# Changes to a minibinder against an LptE family protein

Target, an LptE family protein from Verrucomicrobiales: MSSCIGYKLGNNKPTNLQRINSVSVPIFKNETLEPRLQTLVTNATVKALQQAGTYRISKPELSDATLFATIKNISRKQLRSTRENVLKTKEIEIIIDVIFSVEENRTGKILDKGTIKGNSTSYLDSNFQLTKRQAIQLAANDLAKKISARISEGF

Starting minibinder: DDEEEEERYYRKRIREAEEYVEDFEEEVEQAENGELSDEDRALLRELLEEYKEFFREKAARLERQFGKNSSVARRVLRLFRRVVALLRRLQ

Folding the sequences together gives this model.
Amino acid sequence: MSSCIGYKLGNNKPTNLQRINSVSVPIFKNETLEPRLQTLVTNATVKALQQAGTYRISKPELSDATLFATIKNISRKQLRSTRENVLKTKEIEIIIDVIFSVEENRTGKILDKGTIKGNSTSYLDSNFQLTKRQAIQLAANDLAKKISARISEGF
Amino acid sequence: DDEEEEERYYRKRIREAEEYVEDFEEEVEQAENGELSDEDRALLRELLEEYKEFFREKAARLERQFGKNSSVARRVLRLFRRVVALLRRLQ
Repeated sequence: MSSCIGYKLGNNKPTNLQRINSVSVPIFKNETLEPRLQTLVTNATVKALQQAGTYRISKPELSDATLFATIKNISRKQLRSTRENVLKTKEIEIIIDVIFSVEENRTGKILDKGTIKGNSTSYLDSNFQLTKRQAIQLAANDLAKKISARISEGF
Repeated sequence: DDEEEEERYYRKRIREAEEYVEDFEEEVEQAENGELSDEDRALLRELLEEYKEFFREKAARLERQFGKNSSVARRVLRLFRRVVALLRRLQ
């Protein structure tokens, strides 16, 4: 008998989600003043869940559960600043906060809920907005991995 | 009471957005000084257009939620206007 059940898809599921085989992921709500976060974080989360393979991602009417999420905050934390040849280079951390819930579609029961933070560390220089856009995408990817790990593997 | 706490939450977000607009102002100055490539100017314009539309919509939403005279709605509307002015400078 396989104590290697971890190789089987879905065997590491949280107990409350064991009966869930399909999940819908409607676009997340964005309570921040940063445009496009809802698209970035939702798309990253769908991709991370698809890569994990634990759940089939489908429309709400065809799924066992729905992952709801609200992006509560995006913040920029200056970690360190450097001075180099009169250029200002800042080491920053981008942090995105999400509150999520997984709701069983048939019953309305909340199967899981919590707060997850995703982050990235970047250097900002003379092209702040280009670099910031990349840093936000990386933070969204990190957040998505953590959401996926939480509901696929119980982390 | 709940409305006042929610309004304070938006004030924190608005201060962060004001910092973002200050970053844009610095980049527009660089463009005016000829310090950005054509590609970077185009990207800057594209980003400013995204913020412009987002602030316009958010200001309208805050007006519905807190009233036209609310501090938070007026401050977001001012962010919208600052972005419009920056786009004009990039022309």

All structures and effects on binding described here were computed, not measured.

(1) The first mutant carried A17G in binder helix 1, where alanine rested against L33 in a target loop. Binding was predicted to improve greatly, and this became the best design so far. G17 only grazed L33, but binder Y20 shifted from target R76 to L33, and binder E50 met target P35. Removing the methyl group may have let the loop settle closer.

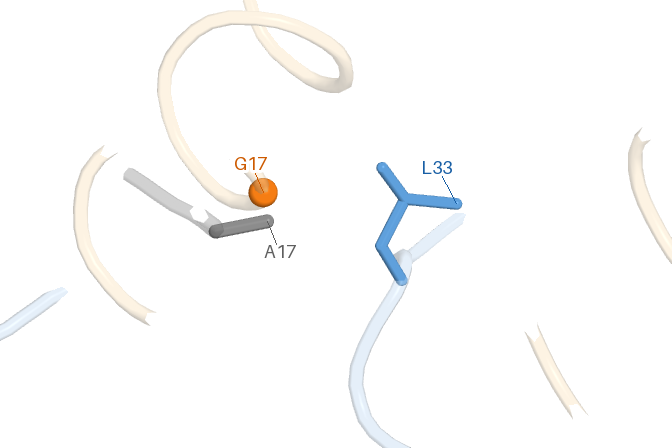
A17G beside target L33, with the old side chain in gray, the new in orange and the target in blue. Throughout, dashed lines are the polar contacts of just the one model drawn; the discussion ignores those that don't recur across predictions.

(2) Y9N replaced a helix 1 tyrosine that hydrogen-bonded to target E31. The change was predicted to be harmless but was not kept. N9 made no lasting contact, suggesting that the bond was dispensable.

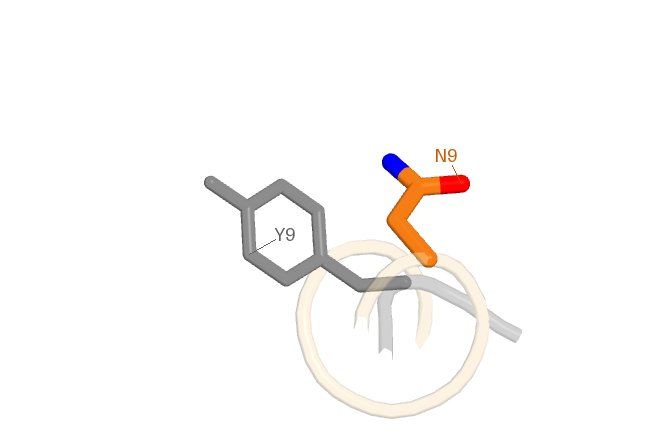
Y9N, with the old binder overlaid on the new pose and no target residue near enough to draw.

(3) D40E lengthened a helix 2 side chain that had no consistent target contact. Predicted binding was essentially unchanged, and D40 stayed. E40 merely brushed target N127, probably too peripheral a contact to matter.

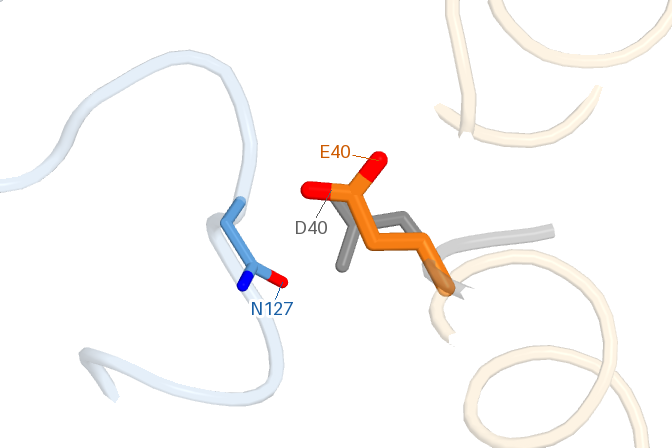
D40E and target N127.

(4) E16F/E19S/Y51F altered helices 1 and 2. E16 had skimmed target T32, L33 and I74, E19 had formed a salt bridge with target R76, and Y51 had hydrogen-bonded to target E34 and leaned on P35. The mutant was predicted to impair binding severely and was dropped. F16 lay along target strand residues I74, S75 and R76, the S19 and F51 side chains lost their predecessors' polar bonds, and binder Y20 left L33. The bulky F16 may have displaced helix 1, although no change was isolated here.

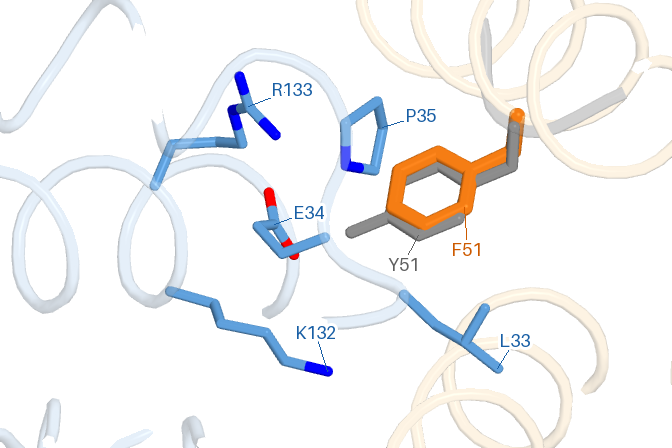
Y51F amid target L33, E34, P35, K132 and R133.

(5) F54H exchanged a helix 2 ring that lay against target L33, E34 and P35. This was predicted to stabilize the complex and was carried forward with A17G. Histidine preserved those contacts and added a hydrogen bond to the target T32 backbone. A polar ring probably suited a loop offering both nonpolar surface and exposed backbone.

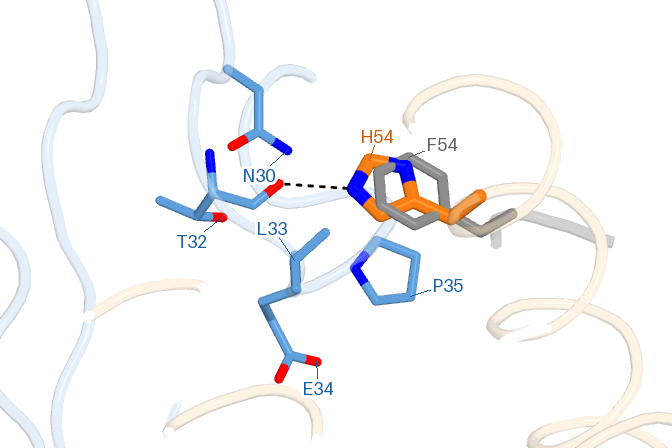
F54H with target N30, T32, L33, E34 and P35.

(6) R13G/I14F/F24N changed helix 1. R13 had hydrogen-bonded to the backbones of target E31 and K72 and paired with the E31 charge, I14 had grazed target L33, and F24 had contacted target Q129. Together they were predicted to diminish binding sharply and were discarded. F14 reached L33, but G13 and N24 kept only faint contacts, and binder Y20 lost L33. Lost backbone bonds, crowding at L33 or a more flexible helix could each have contributed.

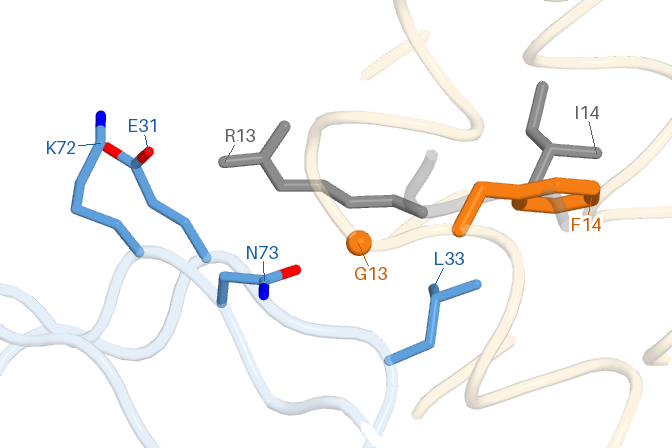
R13G and I14F near target E31, L33, K72 and N73.

(7) F55L removed a helix 2 aromatic ring that sat against target L33. The change was predicted to be very harmful, so F55 was retained. The mutant could not be placed reliably on the target, leaving its contacts unknown. Leucine may have been too small or wrongly shaped to replace the ring.

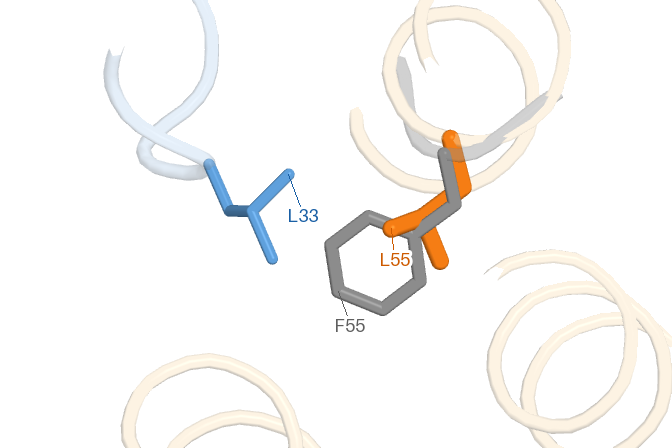
F55L and target L33.

(8) In K12R/E27Q/L44Q, the original K12 had no stable contact, E27 hydrogen-bonded to the backbones of target F128 and Q129, and L44, in helix 2, touched target L130. The set was predicted neither to boost nor to diminish binding and was not adopted. R12 brushed target N73, Q27 bonded to the target S126 backbone and met F128, and Q44 contacted target Q129. The new contacts apparently offset those lost.

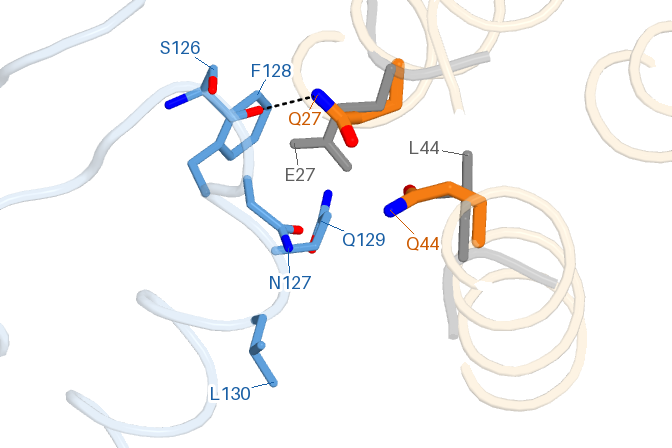
E27Q and L44Q beside target S126, N127, F128, Q129 and L130.

(9) Y20R/L47F/K58P replaced Y20, which touched target L33 and E34, L47, which touched target L130 and R133, and K58, which hydrogen-bonded to the target N30 backbone and flanked L33. This mutant was predicted to destabilize the complex markedly and was set aside. No dependable binding arrangement emerged. Proline may have disrupted helix 2, though a charge near L33 or added bulk at position 47 could also have been responsible.

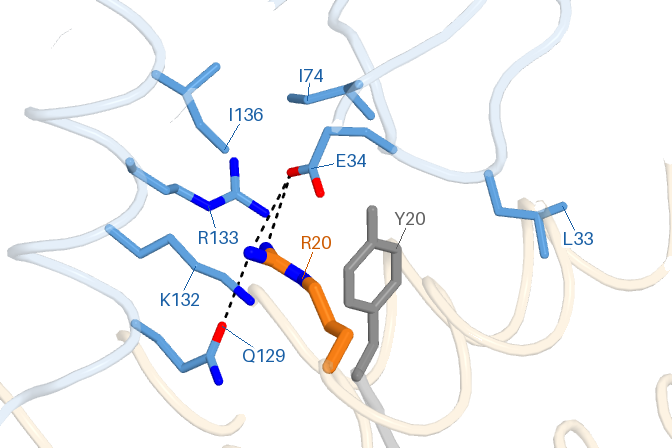
Y20R among target L33, E34, I74, Q129, K132, R133 and I136.

(10) Y51F, now alone, removed the hydroxyl from a tyrosine that hydrogen-bonded to target E34, Q129 and K132 and lay against E34 and P35. It was predicted to be harmless, though without gain, and Y51 stayed. F51 retained only the P35 contact, so the hydroxyl seemed dispensable. This pointed to the other changes in mutant 4, or their combination, although that mutant also lacked H54.

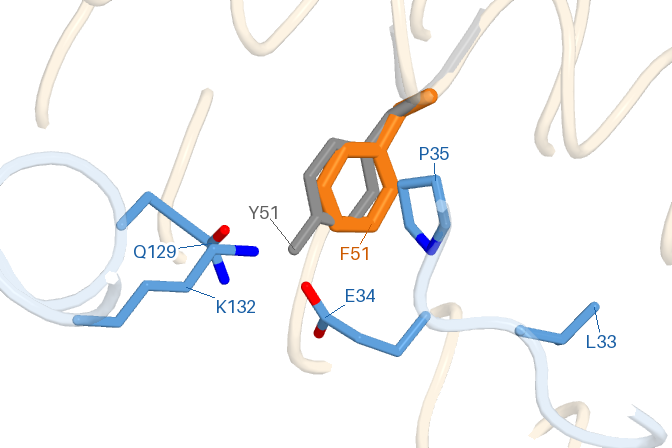
Y51F with target L33, E34, P35, Q129 and K132.

(11) K12L replaced the helix 1 lysine that made no sustained target contact. Predicted binding hardly moved, and the change was not kept. Leucine likewise found no partner, consistent with a position outside the interface.

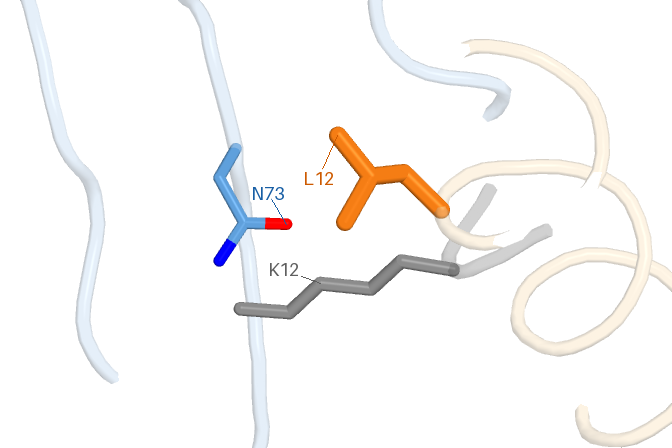
K12L and target N73.

(12) Y10W/R13N/L47V changed Y10, which had no regular contact, R13, which bonded to target E31 and K72, and L47, which touched target L130 and R133. The combination was predicted to boost binding and became the best design so far. W10 covered target E31, T32 and L33. N13 gave up the E31 salt bridge but kept the backbone hydrogen bonds and added one to target N73, while V47 met target Q129. Broader coverage of the loop was a plausible cause, but the individual contributions were not separated.

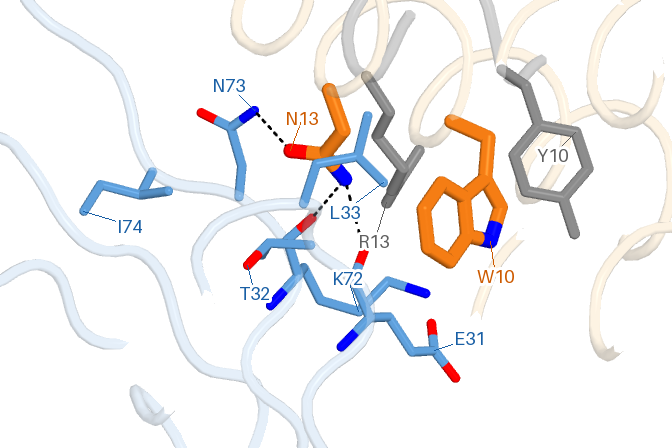
R13N and Y10W with target E31, T32, L33, K72, N73 and I74.

(13) E6D shortened a helix 1 residue that lightly touched target K72. It was predicted to leave binding much the same, and E6 remained. D6 formed a salt bridge with K72 but also approached the negative target E31, so attraction and repulsion may have cancelled.

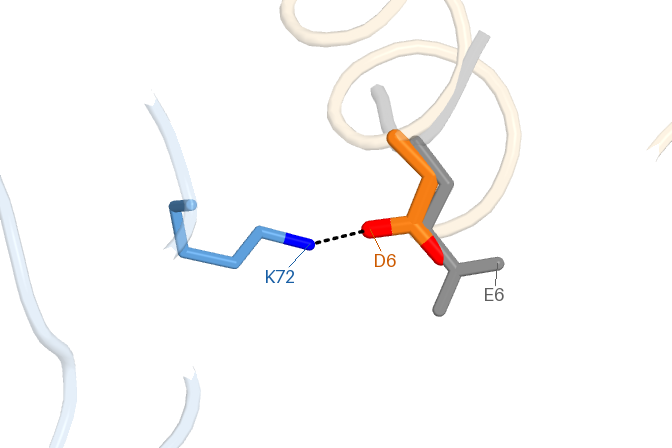
E6D and target K72.

(14) N13R/G17A/H54F restored three starting residues. N13 had bonded to target E31, K72 and N73, G17 had skirted target L33, and H54 had bonded to the target T32 backbone. The reversal was predicted to impair binding greatly and was not kept. R13 regained its E31 salt bridge but lay near the positive K72, A17 again pressed on L33 while binder Y20 lost it, and F54 lacked the T32 bond. This agreed with mutants 1 and 5 but did not isolate position 13.

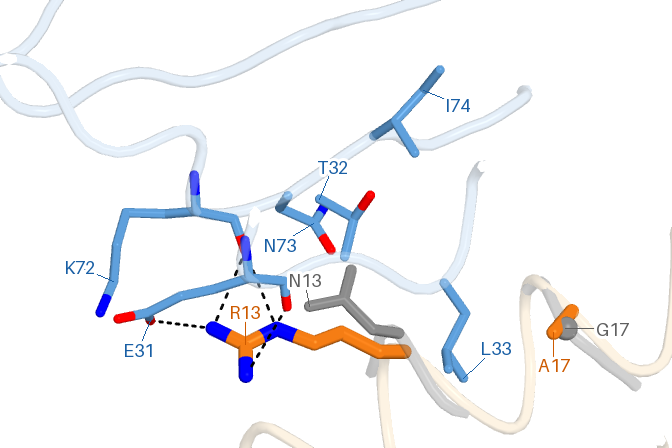
N13R and G17A near target E31, T32, L33, K72, N73 and I74.

(15) E19D shortened the helix 1 glutamate that formed a salt bridge with target R76. The change was predicted to be harmless and was not adopted. D19 scarcely reached R76, suggesting that this bridge added little.

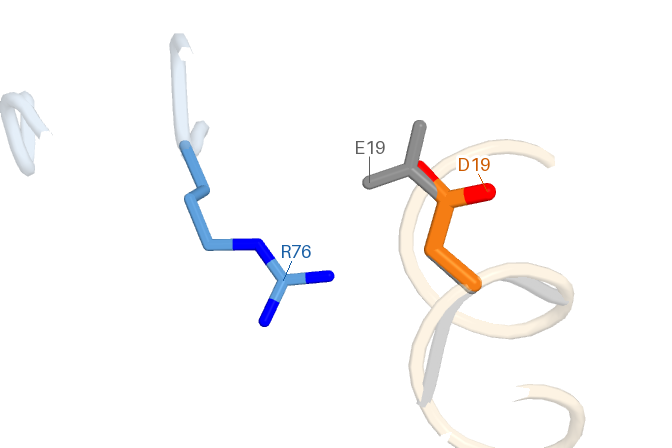
E19D and target R76.

The best design overall was mutant 12, carrying Y10W/R13N/A17G/L47V/F54H, and its predicted binding was far better than that of the starting design.

Final minibinder: DDEEEEERYWRKNIREGEEYVEDFEEEVEQAENGELSDEDRALLREVLEEYKEHFREKAARLERQFGKNSSVARRVLRLFRRVVALLRRLQ

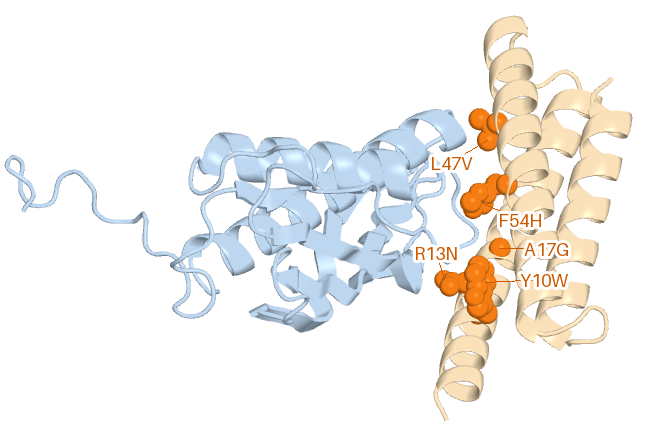
The final complex, with the target in pale blue, the binder in pale orange and side chains that differ from the start as orange spheres.

The predictions favored a binder that closely surrounded the target loop from N30 to R36, especially L33. Single changes supported glycine at binder position 17, a ring able to bond to the target T32 backbone at 54, and phenylalanine over leucine at 55. Tryptophan at 10, asparagine at 13 and valine at 47 were favored as a set. Binder Y20 and K58 also flanked L33, while position 51 accepted either aromatic ring tried against target P35.

Peripheral charge changes at binder positions 6, 12, 19 and 40 offered no predicted gain. The predictions argued against adding bulk at 17 or shrinking F55 and, with the individual causes unresolved, against the combinations that introduced phenylalanine at 16, glycine at 13 or proline within helix 2.